# Mutating an antibody Fv against a DUF3297 family protein

The target is a DUF3297 family protein from Erythrobacter sp.

Target sequence: MSEETNPATNSGDVPPDHLSVNPRNSAFDAEVLGRGVGIKFKGRVRTDIEEYSISEGWVRVQAGKTTDRKGQPLTIKLNGPVEAWFEDLGENPPVAKKS

Starting Fv, numbered sequentially along each chain: VH: EVQLVESGGGLIQPGGSLRLSCVVSGFTMDDYYLSWIRQAPGKGLEWVSVIDLEDDTNYADSVKGRFTISRDSSQNTLYLQMNSLRAEDTAVYYCARGYRPLGAWGQGTLVTVSS VL: DIQMTQSPSPLSASVGDRVTITCQASQDISYRLNWYQQKPGKAPKLLIHDAVLLNAGVPSRFSGSGSGTDFTFTISSLQPEDIATYYCQQYSSGTGTFGGGTKVEIK

Computed backbone of the complex, before any changes:
Amino acid sequence: MSEETNPATNSGDVPPDHLSVNPRNSAFDAEVLGRGVGIKFKGRVRTDIEEYSISEGWVRVQAGKTTDRKGQPLTIKLNGPVEAWFEDLGENPPVAKKS
Amino acid sequence: EVQLVESGGGLIQPGGSLRLSCVVSGFTMDDYYLSWIRQAPGKGLEWVSVIDLEDDTNYADSVKGRFTISRDSSQNTLYLQMNSLRAEDTAVYYCARGYRPLGAWGQGTLVTVSS
Amino acid sequence: DIQMTQSPSPLSASVGDRVTITCQASQDISYRLNWYQQKPGKAPKLLIHDAVLLNAGVPSRFSGSGSGTDFTFTISSLQPEDIATYYCQQYSSGTGTFGGGTKVEIK
């Protein structure tokens, strides 16, 4: 069920608005993730992002070494501009971003 | 092309020190976690240390307090300072790009700690 | 500290066989598990990340499954070039513990 619409990211072959590497997250998509997804957050390429939303403007990353009571890494949400592209498209891929 | 090349291994007596270097090319060093992994002869892989995007570090318990990971982005070089070496530190040491996952690996450098 | 128990070790199989390797974590690590292949005399190579995601350029005969504490790595049809030792690695809780490895041999 793809019910979120983001008109700002509707051009070209681009990653979805919301994506997560966590298989239990509703934004998980193995076929999308399998293509490789580059992410820029606040103008910096980041390779530690576990989840993002372009339209809402946030990413989720691990909070340093901190863990919860079950030993799982704690994650935090960082607010800011997000851009994403597919890594399998070569040097000038279309970029998903908020207009 | 992504490349990682380790150097600085050798034979050292117990209690000695060595510094390993890993020269990287083909990517922006500051965009990635960087890791050291070791493999004792005939044994499995053991994670040693990681440095994150903010230069925060973490270490395996077996090396904590003795080993220090650092990097110098102006020289495209990752380091592992190894102090108070023990026989059980004998291994091939690999540097790798990443942490989750370890997506690109160097060829390794051998450290032998023997009296 | 999270222990990773990997089995079988070793494993002998024929070309064309379906090969299954398992890893069990001592606590719930969700999806935070990777699989690596190491051929003799070579550095390890990433095959599967985040339990189920095939790394770019890796043949589709390789796959991963599982979550929580029980994880499975599968080679659907073993090829001669797949002779290697396979390792799982958890990256939960700020450490990168590896399993003990599974050496796959052709019988």

All structures and binding outcomes here come from computational prediction, and none has been measured.

## Design 1: VH N58F and VL Y31L

As a result of VH N58F and VL Y31L, predicted affinity decreases sharply. In the starting Fv, VH N58 rests against target K65, while VL Y31 lies on the target's V21, N22 and P23 loop and hydrogen-bonds to target E50. Leucine has neither tyrosine's flat ring nor its hydroxyl. The variant has no reliable pose, however, and this pair cannot show which mutation is responsible. The starting Fv remains the working design.

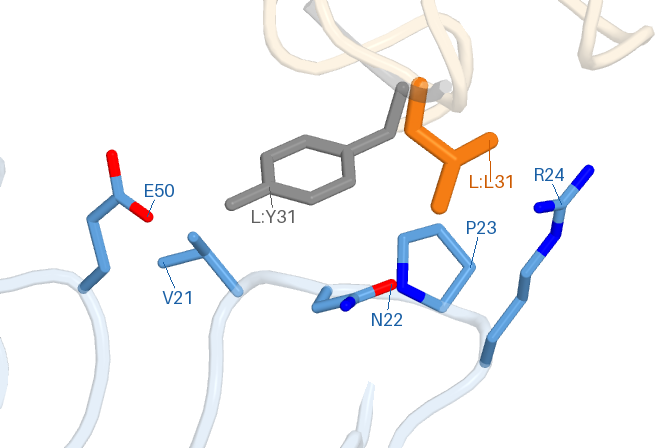
VL Y31L, overlaid on the earlier pose near target V21, N22, P23 and E50, with the old side chain gray, the new one orange and target residues blue. In every panel, a dashed line is a polar contact in that particular model; only those that persist from model to model count as bonds in the text.

## Design 2: VL Y31I and VL R32N

Once VL Y31I and VL R32N are in the sequence, affinity is predicted to be much lower. VL R32 forms a salt bridge with target E50, hydrogen-bonds to target Q72 and leans on target P73. Asparagine is shorter and uncharged, and isoleucine removes the neighboring ring, so both of these CDR-L1 links to target E50 are probably lost. The model cannot place the variant with confidence, and the pair is dropped.

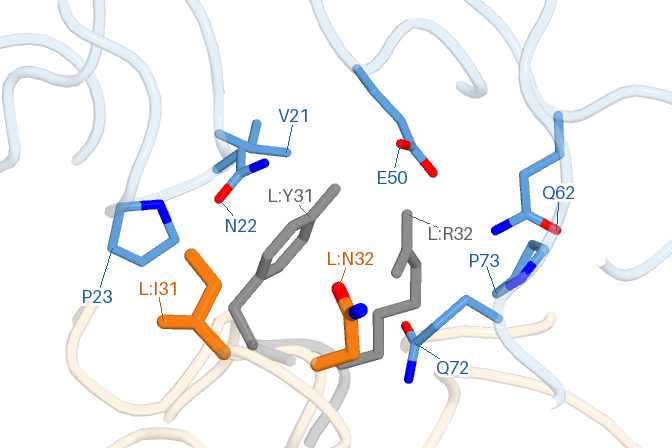
VL Y31I and R32N, overlaid on the earlier pose near target P23, E50, Q72 and P73.

## Design 3: VH D31F and VH L53R

With VH D31F and VH L53R, modelled binding comes out far weaker than for the working design. VH D31 sits against target V45 and makes a backbone hydrogen bond to target T47, while VH L53 contacts target R46 and D48. The mutations remove a negative charge and add a positive one near target R44 and R46, so repulsion is plausible. No dependable pose confirms this, and neither mutation is kept.

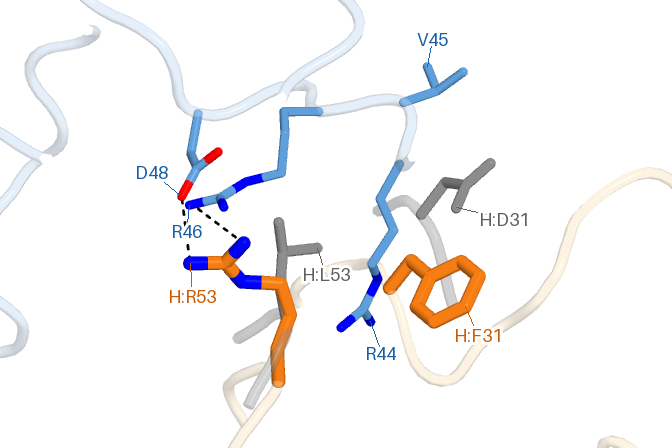
VH D31F and L53R beside target R44, V45, R46 and D48.

## Design 4: VH L53P

Introduced into the working design, VH L53P produces no net change in predicted binding. The proline rests on target R44 instead of R46 and D48. VH Y33 gains a hydrogen bond to target D48, but VH T57 and N58 lose their hold on target K65, and the VH D31 bond to target T47 disappears. Gains and losses seem to cancel, and leucine stays.

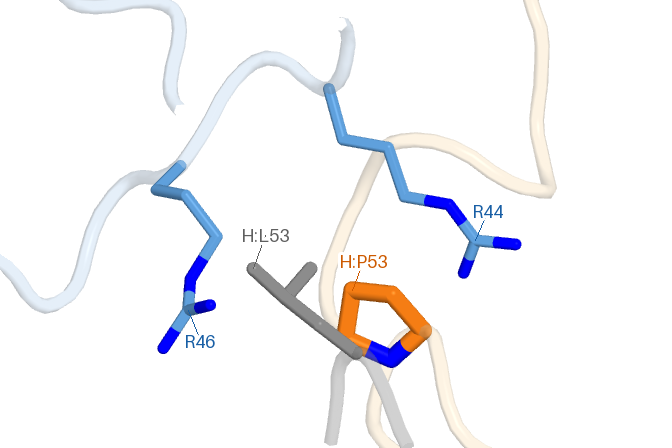
VH L53P near target R44 and R46, with the old binder overlaid on the new pose.

## Design 5: VH L53I

VH L53I seems to hurt binding in the prediction. Isoleucine, which branches closer to the backbone, still touches target R46 but no longer D48. VH D31 gains a salt bridge with target R44 and loses its bond to target T47, and VH R100 loses its salt bridge with target E50. Since proline also rearranges contacts, at no apparent cost, the cause of the decline is uncertain. The mutation is discarded.

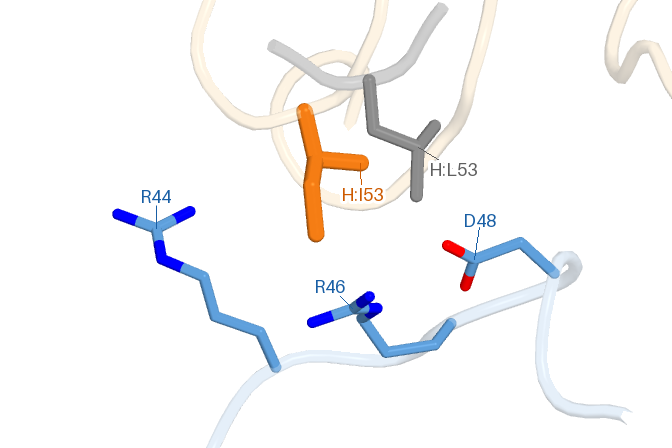
VH L53I beside target R44, R46 and D48.

## Design 6: VL L53D

If you make VL L53D in this binder, predicted binding to the target goes down steeply. This CDR-L2 leucine covers a hydrophobic patch formed by target F28 and the helical residues A30 and L33. Aspartate would have to shed water there without a positive partner, which may explain why no convincing pose emerges. The working design keeps its leucine.

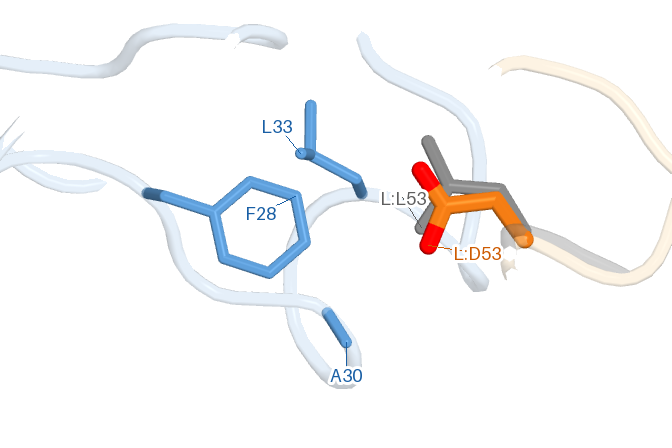
VL L53D, overlaid on the earlier pose near target F28, A30 and L33.

## Design 7: VL I29F

As a result of VL I29F, computed affinity holds about level. Both side chains only graze target Q72, so the ring adds little directly. Elsewhere, VH L53 and E54 gain polar contacts with target R44, while the VH R100 salt bridge to target E50 and the VL R32 hydrogen bond to target Q72 are lost. The mutation is not carried forward.

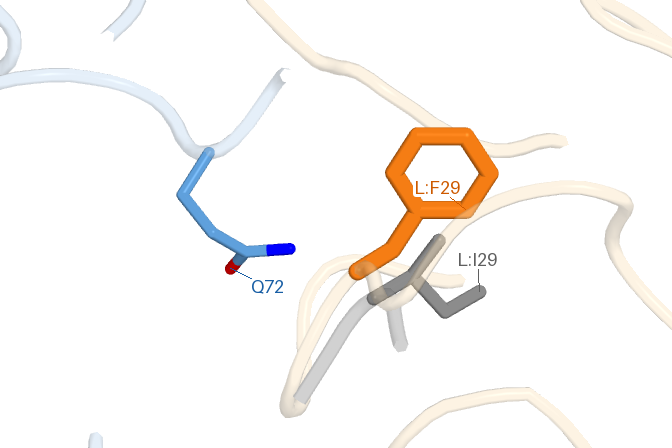
VL I29F beside target Q72.

## Design 8: VL L53I

Once VL L53I is in the sequence, affinity is expected to be essentially unchanged. Isoleucine keeps contact with target F28 and L33, though not A30. Set beside the aspartate result, this suggests that the patch needs a nonpolar side chain but allows some freedom of shape. With nothing gained overall, leucine is retained.

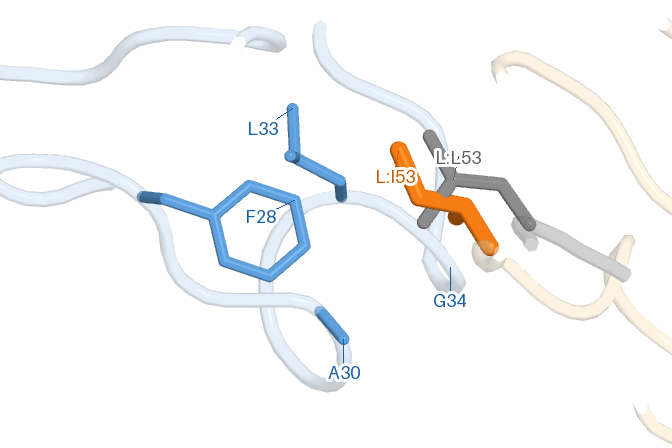
VL L53I beside target F28, A30 and L33.

## Design 9: VL Y91P

With VL Y91P, predicted binding comes out much weaker than for the working design. VL Y91 only brushes target Q62, so its direct contact does not explain the loss, and the variant gives no trustworthy pose. Proline restricts the backbone and removes an amide hydrogen, which could distort CDR-L3. Tyrosine stays.

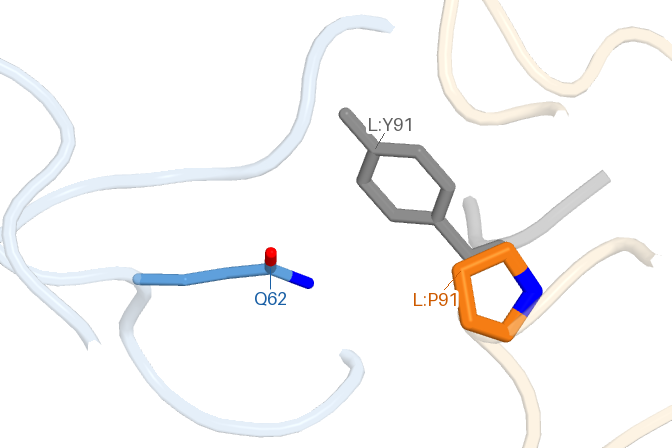
VL Y91P beside target Q62.

## Design 10: VH N58W

Introduced into the working design, VH N58W leaves modelled binding about where it was. Tryptophan lies against target K65 as asparagine does, and the extra bulk finds no new partner. This tolerance for a large ring hints that VL Y31L is the more damaging mutation in design 1. The working design does not change.

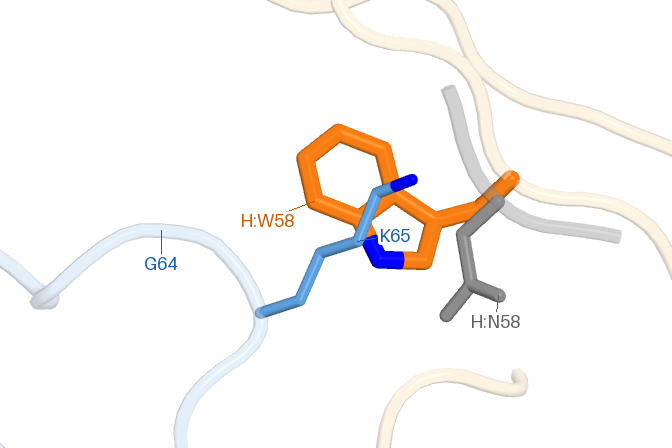
VH N58W beside target G64 and K65.

## Design 11: VH L102N and VL S30T

Together, VH L102N and VL S30T seem to help predicted binding. VH position 102 has no lasting contact with the target before or after, and VL position 30 only skims target Q72 as either serine or threonine.

Around them, VL D28 settles against target Q72, VH L53 makes a backbone hydrogen bond to target R44, and VH E54 forms a salt bridge with that arginine. VH R100 leaves target Q62, and VL R32 loses its bond to target Q72. The same target R44 contacts appear in designs 7 and 8 without benefit, so the gain may instead reflect subtle changes in loop shape. Neither mutation can be credited alone, and both enter the working design.

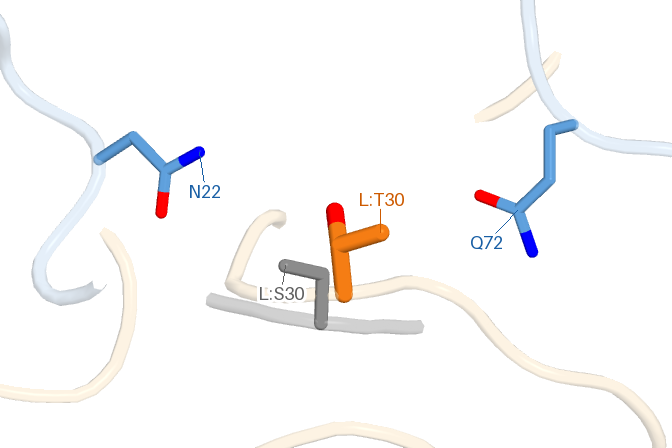
VL S30T beside target N22 and Q72.

## Design 12: VH R100E

If you make VH R100E in the new working design, predicted binding drops heavily. This CDR-H3 arginine hydrogen-bonds to the backbone of target D48 and I49, rests on D48 and forms a salt bridge with target E50. Glutamate cannot donate those bonds and would put negative charge beside acidic residues, a likely reason that no credible pose is found. Arginine stays.

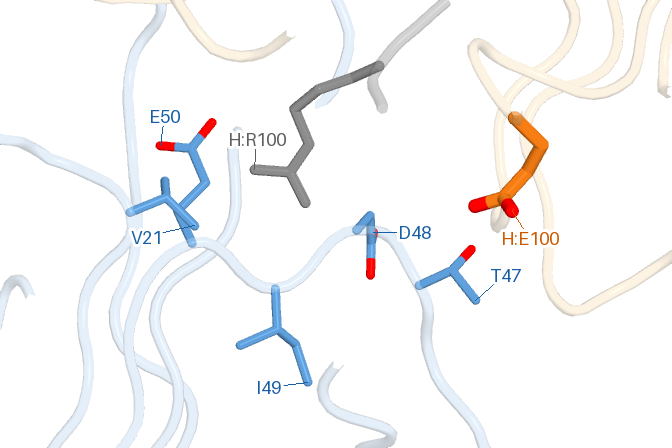
VH R100E, overlaid on the earlier pose near target D48, I49 and E50.

## Design 13: VL Y31R

As a result of VL Y31R, computed affinity decreases greatly. In the working design, the tyrosine lies against target V21, N22, P23 and E50 and hydrogen-bonds to the last. Arginine might seem a natural partner for that glutamate, but the model finds no reliable pose. A flexible, charged chain is probably a poor substitute for a ring on the valine and proline. The mutation is set aside.

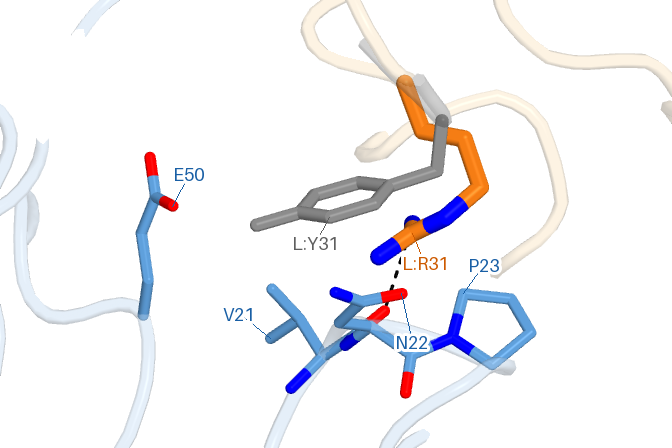
VL Y31R beside target V21, N22, P23 and E50.

## Design 14: VL I29L

Once VL I29L is in the sequence, affinity is predicted to be lower. Neither residue makes sustained contact with the target. VL T30 moves against target Q72 and VH R100 comes away from target D48, but these shifts do not clearly account for the loss. Isoleucine is kept.

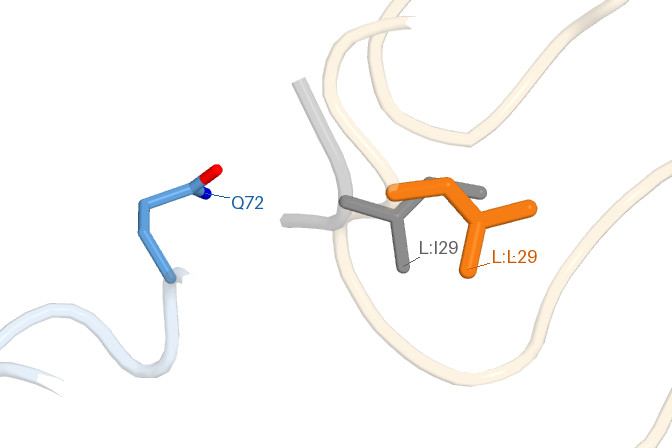
VL I29L near target Q72.

## Design 15: VL Y31L

With VL Y31L alone, modelled binding comes out far weaker than for the working design. Leucine reaches only target P23, giving up V21, N22 and E50, hydrogen bond included. VL D28 also loses its packing on target Q72, and VH D31 its bond to target T47. Hydrophobicity alone appears insufficient here, though the result does not separate the ring's role from the hydroxyl's. The mutation is dropped.

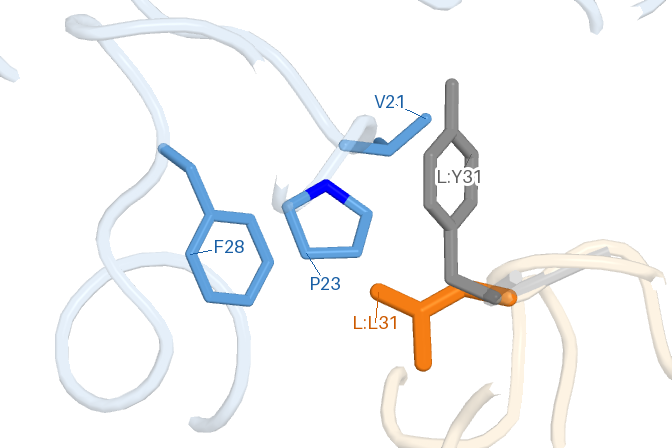
VL Y31L near target V21, P23 and F28, with the old binder overlaid on the new pose.

## Design 16: VL Y31F

Introduced into the working design, VL Y31F produces a gain in predicted binding. Phenylalanine still lies against target V21, N22, P23 and E50, and gives up the hydrogen bond to E50. Elsewhere, VH R100 stops resting on target D48.

Taken with the other substitutions at this position, the result points to the ring as the important feature. The hydroxyl may cost more to strip of water than its bond repays, especially as VL R32 already partners target E50. The mutation joins the working design.

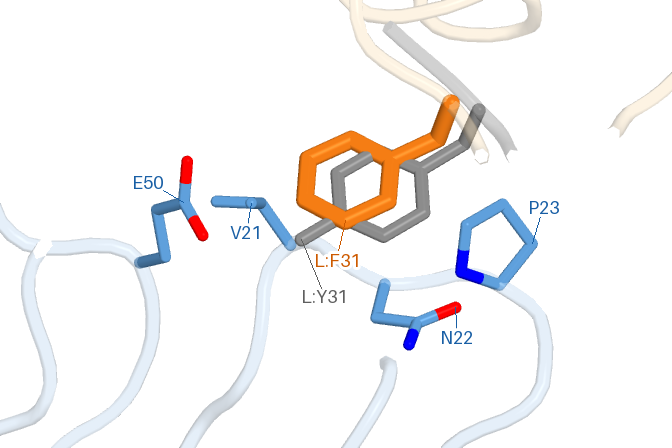
VL Y31F beside target V21, N22, P23 and E50.

## Design 17: VL A51L

VL A51L seems to help binding in the model. Alanine has no persistent target contact, whereas the longer leucine just reaches target P23, and VL F31 no longer rests on target E50. Extra nonpolar cover on the proline may contribute, but so light a touch is only a partial explanation. The mutation is carried forward.

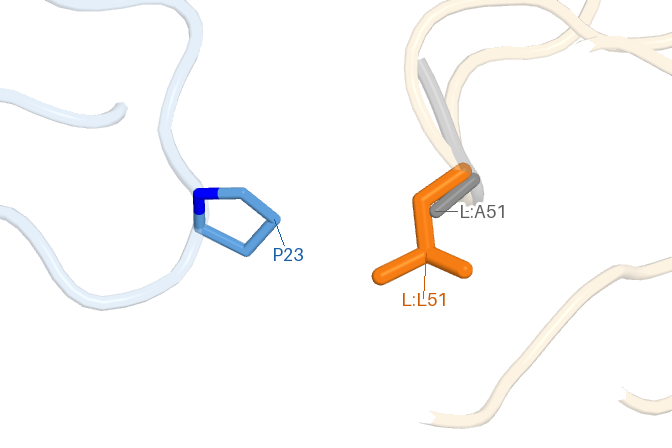
VL A51L beside target P23.

## What the predictions favor

Design 17 is the best overall, combining VH L102N with VL S30T, Y31F and A51L. It has a confidently modelled interface and is predicted to bind far better than the starting Fv.

Final sequence: VH: EVQLVESGGGLIQPGGSLRLSCVVSGFTMDDYYLSWIRQAPGKGLEWVSVIDLEDDTNYADSVKGRFTISRDSSQNTLYLQMNSLRAEDTAVYYCARGYRPNGAWGQGTLVTVSS VL: DIQMTQSPSPLSASVGDRVTITCQASQDITFRLNWYQQKPGKAPKLLIHDLVLLNAGVPSRFSGSGSGTDFTFTISSLQPEDIATYYCQQYSSGTGTFGGGTKVEIK

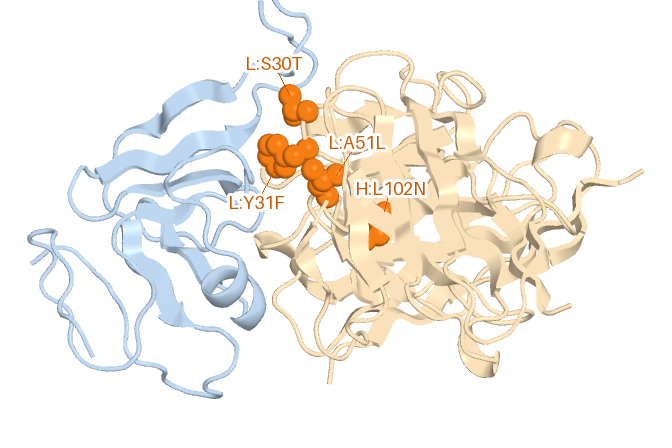
The final complex, with the target pale blue, the binder pale orange and the side chains that differ from the start as orange spheres.

On the target's nonpolar surfaces, the predictions favor an aromatic ring at VL 31 against V21, N22 and P23, with phenylalanine ahead of tyrosine. They also favor leucine at VL 51 near target P23, and leucine or isoleucine at VL 53 against target F28 and L33.

The target's acidic stretch suits positive, hydrogen-donating side chains. In the final model, VH R100 bonds to the backbone of target I49, and VL R32 pairs with target E50. Beside that stretch, VH D30 through Y33, L53 and E54 engage the target's R44 to D48 loop, with the glutamate meeting R44. Extra bulk at VH 58 or VL 29 brings no predicted benefit.

The predictions argue against aliphatic residues or arginine at VL 31, negative charge at VL 53 or VH 100, and proline at VL 91. Even the conservative swaps VH L53I and VL I29L lower predicted binding, so shape deserves as much care as chemistry.